Engineer: The target is a TIGR03792 family protein from Synechococcales: MSWLPALLLSLLLWAAPAWAVRPLDPAAGVVEVLQMPVSAGQRQCWRQAEEAHWEPWLEQQDGYRGRELLWDPERQQAVVLVGWQSQQQWDAIPASSIGSTEEAFNAQLRDCLGVNAEAPLPLQRTGALKPLQP

The starting design is a 68-residue minibinder: MLEKLKEFLRKHGDLSEAVIEKFIERLAEFPDPDEAIEELSDGLESGFTWEEAHELRKKVRQFVELQQ

This is the structural model for those sequences.
């Protein structure tokens, strides 16, 4: 019996790390913009849920080119900029995959914020922006 | 263009009738709904899940391309 089966099993046991948000690549071909209400007191719950659910999922998507999590204190609103290599790759993502991750994200938000709303921080706006080179 | 878009979403979108009706009603509130449809890439907001917004944006983009 060789050592190779034991080594492969050992590799399967390491836990997935917490994901750091990958910074937005200035070479992204299109930038998705998302806006949702986030009060100052909600920022920690929001950021934690973004890092726990959306970031690992994004890292698995073809064409993901990093993102920025921004908070507008004047409007009490989060702004997320997501880089995509192309509109085609972003469009190719199955909506059901987004839906599954969205539910997990919202479940963590409900727990962290102590609320029952189905979507505690509901989407206010989304768009596709084209980068203007320099 | 609204009625054609509505039928396109029913035929080609993975969307419930309730979501389609809500989206069409929101577009109808714009001063120029045809322009709002063509500029959807800037987004429509509030009242939709991320899943719904993704499918809507994708299908409207496809619809607009077919009109050209």
């Amino acid at each position: 019996m060789s050592w190779l089966p034991a080594l492969l099993l050992s590799l399967l046991l390491w836990a997935a790390p917490a994901w750091a948000v990958r910074p937005l690549d200035p070479a992204a071909g299109v930038v998705e913009v998302l806006q949702m209400p986030v009060s100052a007191g909600q920022r920690q719950c929001w950021r934690q849920a973004e890092e726990a659910h959306w970031e690992p999922w994004l890292e698995q998507q073809d064409g993901y080119r990093g993102r920025e999590l921004l908070w507008d204190p004047e409007r009490q609103q989060a702004v997320v900029l997501v880089g995509w290599q192309s509109q085609q790759q972003w469009d190719a993502i199955p909506a059901s995959s987004i839906g599954s991750t969205e539910e997990a994200f919202n479940a963590q938000l409900r727990d962290c914020l102590g609320v029952n709303a189905e979507a505690p921080l509901p989407l206010q706006r989304t768009g596709a922006l084209k980068p203007l080179q320099p | 263009m609204l009625e054609k878009l509505k039928e396109f979403l029913r035929k080609h979108g993975d969307l419930s009738e309730a979501v389609i009706e809500k989206f069409i009603e929101r577009l109808a509130e714009f001063p120029d709904p045809d322009e709002a449809i063509e500029e959807l890439s800037d987004g429509l907001e509030s009242g939709f899940t991320w899943e719904e917004a993704h499918e809507l944006r994708k299908k409207v983009r496809q619809f607009v391309e077919l009109q050209q």

Where do the two meet?

Analyst: Target helices supply W54 and a surface running from Q87 to E102, while its strands supply V33, L34 and Q124 to L129. The binder lays its fourth helix across this site, with the preceding loop beside the target's strand. All structures and effects on binding here come from computation, and none is measured.

Engineer: With the starting design as the baseline, what does S46T/F48Q/E51K/R57H do?

Analyst: In the binder's loop, S46 rests on target Q124 and F48 grazes L123. In its fourth helix, E51 meets target A95, G99 and E102, and R57 hydrogen-bonds to the backbone of target T126. Predicted binding is far weaker. The mutant has no reliable placement on the target, and the loss cannot be assigned to any one mutation.

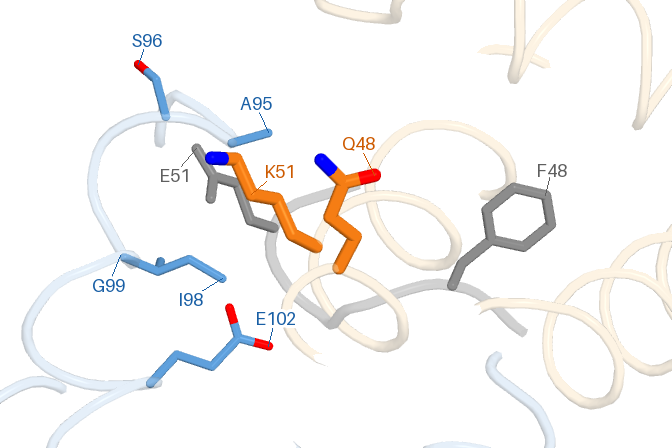
Binder mutations E51K and F48Q are shown with target A95, G99 and E102, with old side chains gray, new ones orange and target residues blue. In every panel, a dashed line is a polar contact in that particular model; a bond that most other predictions lack is treated as absent in the text.

Engineer: What about G43N?

Analyst: This loop glycine only brushes target T126. The mutation is computed to be neutral, so the baseline stays. The asparagine hydrogen-bonds to target R125 and the loop gains backbone bonds to the strand, but binder R57 loses its bond to target T126. The changes may cancel out.

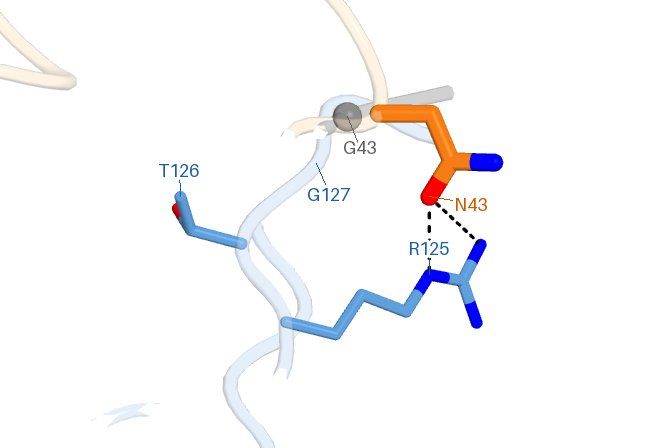
Binder mutation G43N is shown with target R125, T126 and G127.

Engineer: And T49R?

Analyst: Binder T49, at the end of the loop, lies against target E102. Arginine is expected to reduce affinity and is not kept. It forms salt bridges with target E102, E103 and E118, while binder R57 slips off target G127. Those contacts do not readily explain the loss, though exposed salt bridges often barely repay the cost of shedding water.

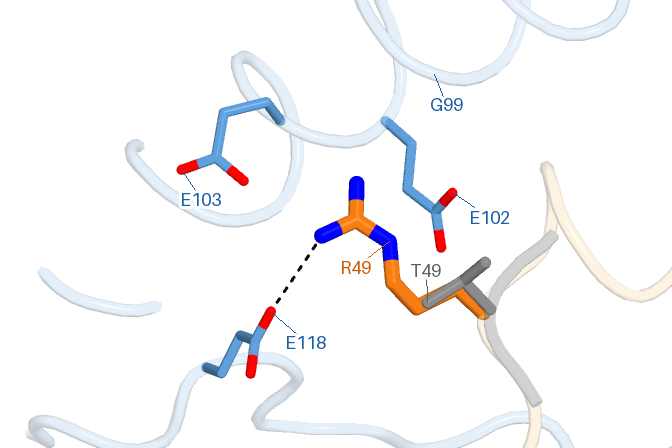
Binder mutation T49R appears with target E102, E103 and E118.

Engineer: How does L2E/D42I/S46D/R57E fare?

Analyst: Binder L2, in the first helix, has no lasting target contact. Loop residue D42 skims target R125 to G127, S46 meets target Q124, and R57 meets target T126 and G127. The set is computed to be unfavorable and is dropped. No dependable bound structure emerges, so the charge reversal at 57 is only one suspect.

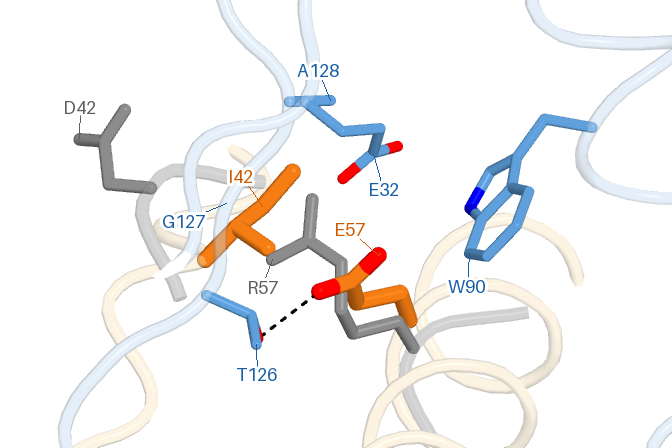
Binder mutations R57E and D42I are drawn with target E32, W90 and T126 to A128.

Engineer: What happens with F30Y/D42I/E45F/E51K?

Analyst: Binder F30 sits in a loop without a steady partner. D42 and E45 lightly touch the target's strand and L123, respectively, and E51 lies on target A95 and G99. Predicted binding is stronger, and this mutant becomes the baseline. Binder F45 now covers target T126, while the other mutated positions behave much as before, and R57 trades its bond to target T126 for contact with W90. The new ring plausibly helps by burying strand surface, but its effect is not isolated here.

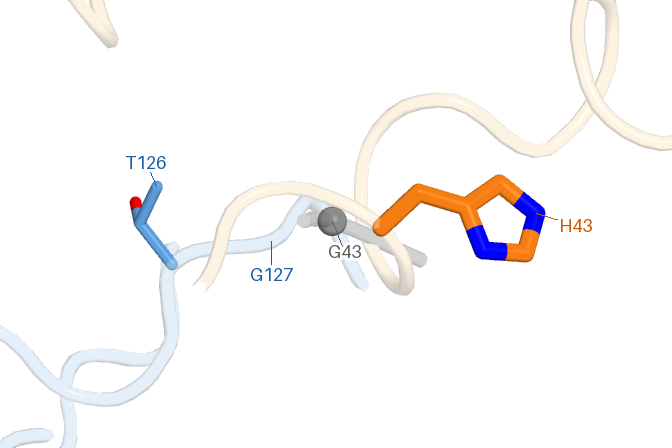
Binder mutation G43H is shown with target T126 and G127.

Engineer: How does G43H compare when made on the starting design?

Analyst: There, binder G43 just grazes target T126. Predicted binding is essentially unchanged from the start, and the mutation is not carried forward. The histidine finds no stable partner. Binder L44 gains a backbone bond to target T126 as R57 loses its own, which may be an even trade. The baseline remains F30Y/D42I/E45F/E51K.

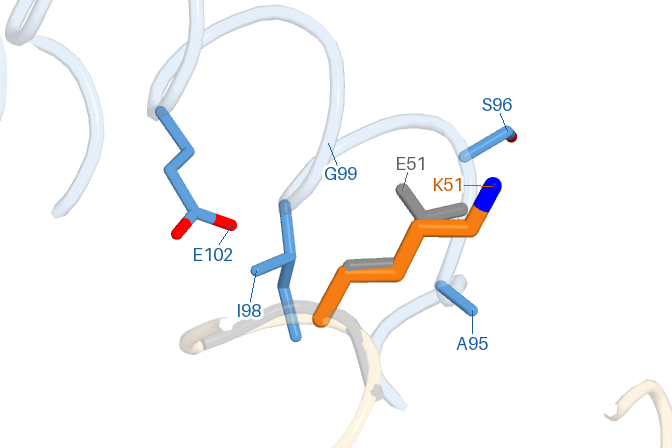
Binder mutation E51K appears with target A95, G99 and E102.

Engineer: What does I42F/G43D do to that baseline?

Analyst: Both loop residues make only glancing contact, I42 with target R125 to G127 and G43 with target R125. The pair is expected to enhance affinity and is carried forward. Binder F42 spreads over target V33, R125, T126, G127 and L129 and forms a backbone bond with T126. Binder D43 makes a salt bridge to target R125. A broad ring and a complementary charge both seem suited to this strand, and either could contribute.

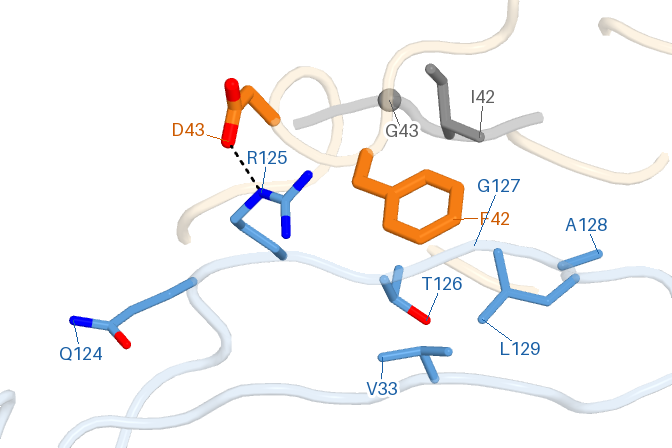
Binder mutations I42F/G43D are shown with target V33 and Q124 to L129, with the old binder laid onto the new pose.

Engineer: And F45Q?

Analyst: Binder F45 lies over target T126. Predicted binding is much weaker with glutamine, so phenylalanine stays. Q45 merely skims target L123 to R125, and binder F42 loses target V33, R125 and its backbone bond to T126. New backbone bonds elsewhere in the loop do not compensate. The ring at 45 probably helps hold F42 in place as well as making its own contact.

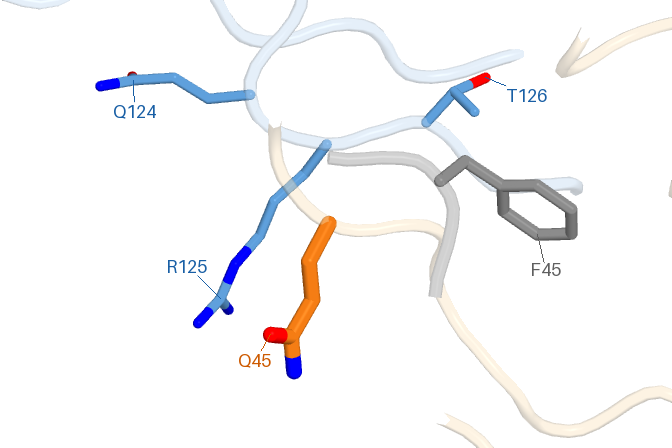
Binder mutation F45Q is drawn with target Q124, R125 and T126.

Engineer: How does T49R behave on this baseline?

Analyst: Here binder T49 only brushes target E102 and L123. The mutation is computed to be strongly unfavorable and is discarded. Arginine again bridges to target E102, but binder W50 loses its packing against that residue and K51 loses target G99. In both backgrounds, the long side chain may disturb more than its charge pairing is worth.

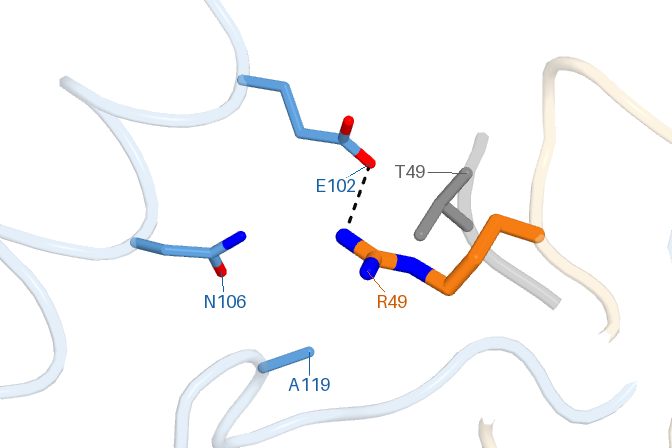
Binder mutation T49R is shown with target E102, N106 and A119.

Engineer: What about F42Y/F45W/R57L/R61E?

Analyst: The binder's two phenylalanines cover the target's strand. R57 leans on target W90, and R61 touches target Q87 and pairs with D91. This set is expected to reduce affinity sharply, leaving the baseline unchanged. The mutant cannot be placed with confidence. Larger rings might crowd the strand, and E61 might repel target D91, but neither idea is tested alone.

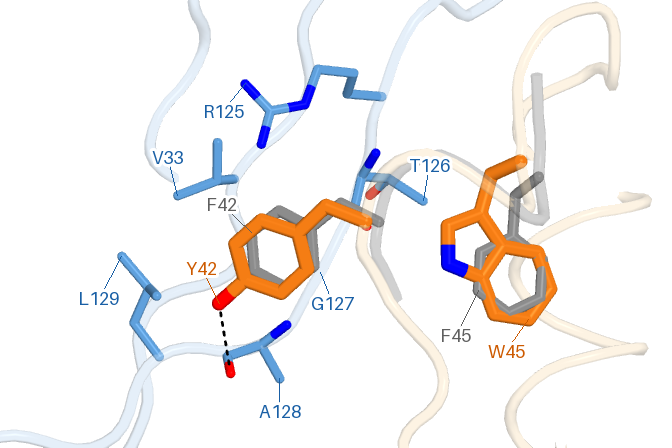
Binder mutations F42Y and F45W appear with target V33 and R125 to L129.

Engineer: What comes of K11E/K58V?

Analyst: Binder K11, in the first helix, has no regular target contact. K58, in the fourth, touches target D91 and hydrogen-bonds to its backbone. The pair is computed to be favorable and joins the baseline. V58 keeps the contact without the bond, E11 stays off the interface, and binder H54 shifts to rest on target W90 and bond to the I93 backbone. A compact valine may let the helix settle, though the lower net charge could also matter.

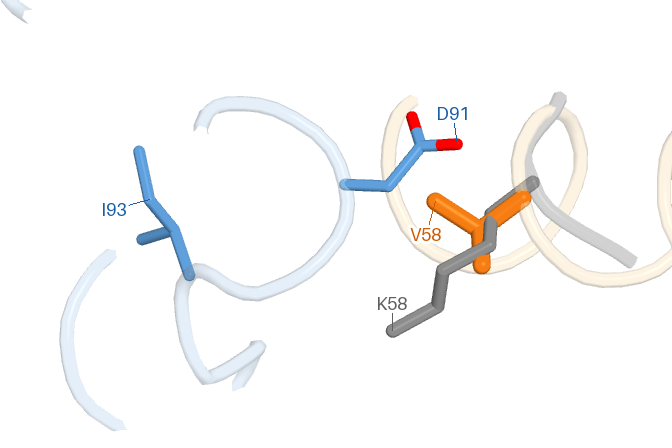
Binder mutation K58V is drawn with target D91 and I93.

Engineer: And L2E/F42L?

Analyst: Binder L2 still has no target partner, while F42 covers target V33 and R125 to L129. Expected affinity is about the same, so neither mutation is adopted. Leucine gives up target A128 and L129 but retains the rest, including the backbone bond to T126. A sizable nonpolar side chain seems sufficient here, even without a ring.

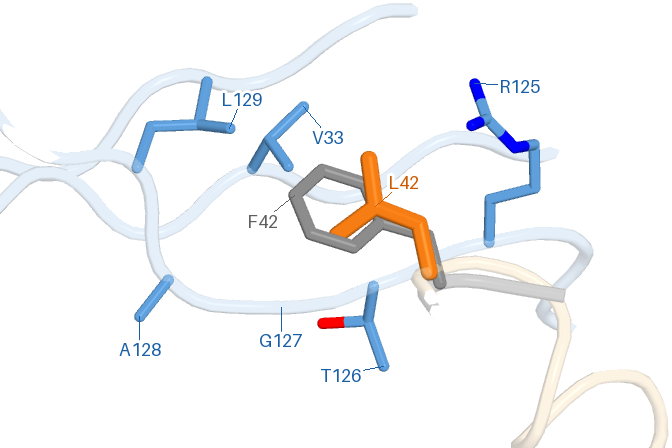
Binder mutation F42L is shown with target V33 and R125 to L129.

Engineer: What does W50L do?

Analyst: Binder W50, at the start of the fourth helix, sits against target L34, W54 and E102. Predicted binding is stronger with leucine, which enters the baseline. L50 keeps those partners and the backbone hydrogen bond to target E102, and adds target L123. The smaller side chain probably fits this largely nonpolar pocket more comfortably.

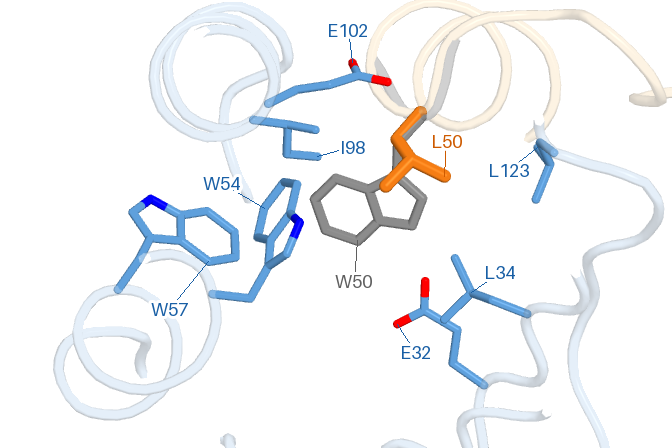
Binder mutation W50L appears with target L34, W54, E102 and L123.

Engineer: How about F42A/R61H?

Analyst: Binder F42 spans target V33 and R125 to L129, and R61 forms a salt bridge with target D91. The mutant is computed to be highly unfavorable and is set aside. A42 just reaches target Q124, binder D43 loses target R125, and H61 holds target D91 by a hydrogen bond instead. New salt bridges elsewhere do not make up the difference. Losing bulk at 42 likely unseats the loop, although the mutation at 61 may share the blame.

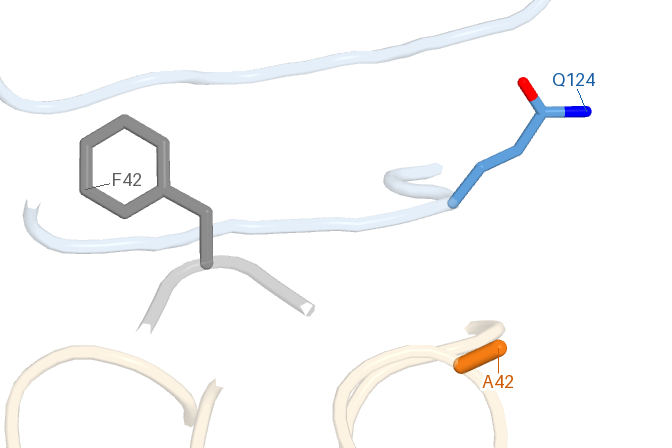
Binder mutation F42A is shown with target Q124, with the old binder laid onto the new pose.

Engineer: What happens with D43H/L50R?

Analyst: Binder D43 pairs with target R125, and L50 occupies the pocket at target L34, W54 and L123. A large reduction in affinity is expected, so the baseline holds. H43 has no lasting contact, and binder F42 loses target V33 and T126. R50 stays in the pocket and reaches target E50 with a salt bridge. Placing a charge among nonpolar residues and losing the loop's salt bridge could each be costly.

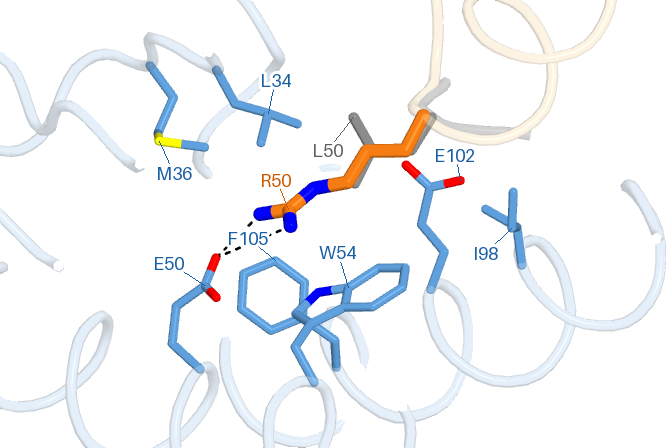
Binder mutation L50R is drawn with target L34, E50, W54 and E102.

Engineer: And D43E/R57H?

Analyst: Binder D43 bridges to target R125, and R57 rests against target W90. Predicted binding hardly moves, and the baseline is retained. Glutamate preserves the salt bridge, and H57 touches target W90 and T126, while binder H54 loses some contacts and switches its hydrogen bond from target I93 to W90. Both replacements appear able to do their predecessors' jobs.

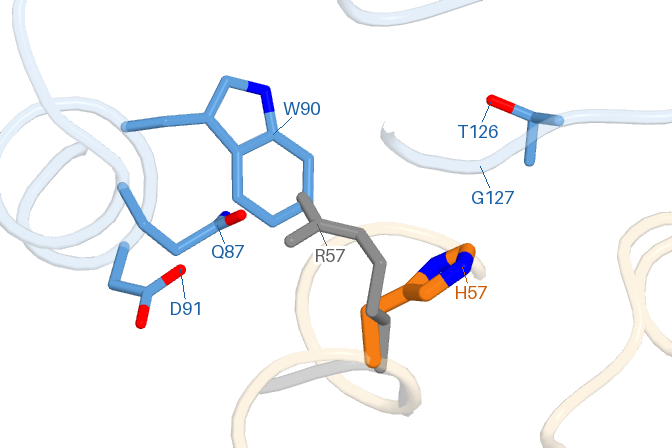
Binder mutation R57H appears with target W90, D91 and T126.

Engineer: Which design comes out best overall?

Analyst: Relative to the start, it carries K11E/F30Y/D42F/G43D/E45F/W50L/E51K/K58V, and its predicted binding is far stronger, with a confidently modelled interface. Its sequence is: MLEKLKEFLREHGDLSEAVIEKFIERLAEYPDPDEAIEELSFDLFSGFTLKEAHELRVKVRQFVELQQ

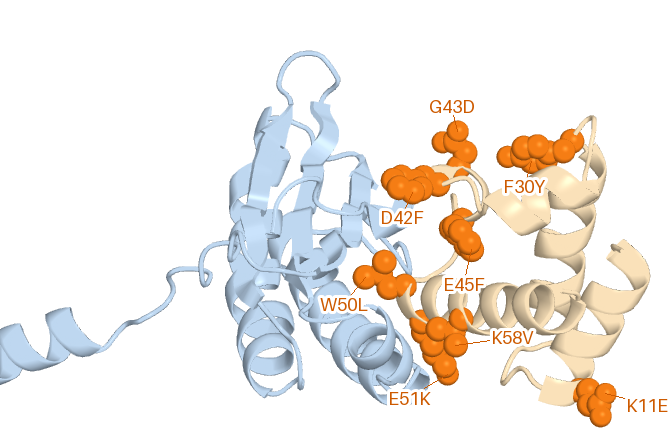
The whole final complex is shown with the target pale blue, the binder pale orange and side chains that differ from the start as orange spheres.

Engineer: So what does this target want from a binder?

Analyst: The predictions favor a loop fitted along the target's strand. That means a bulky nonpolar residue at binder 42, either phenylalanine or leucine, an acid at 43 facing target R125, and phenylalanine at 45 over target T126.

On the binder's helix, they favor leucine over tryptophan at 50, in the pocket formed by target L34, W54 and L123. The best design also sets K51 against target A95 and G99, H54 against target W90 and I98, and R57 against target W90, where histidine seems tolerated. Its compact V58 and positively charged R61 both meet target D91. Support for these is less direct, since none is varied alone.

The predictions argue against arginine at binder 49 and glutamine at 45. From combined mutants, they also caution against alanine at 42, a charge at 50, and giving up the salt bridges at 43 or 61. Added polar contacts alone do not ensure stronger predicted binding, especially when nonpolar packing is lost.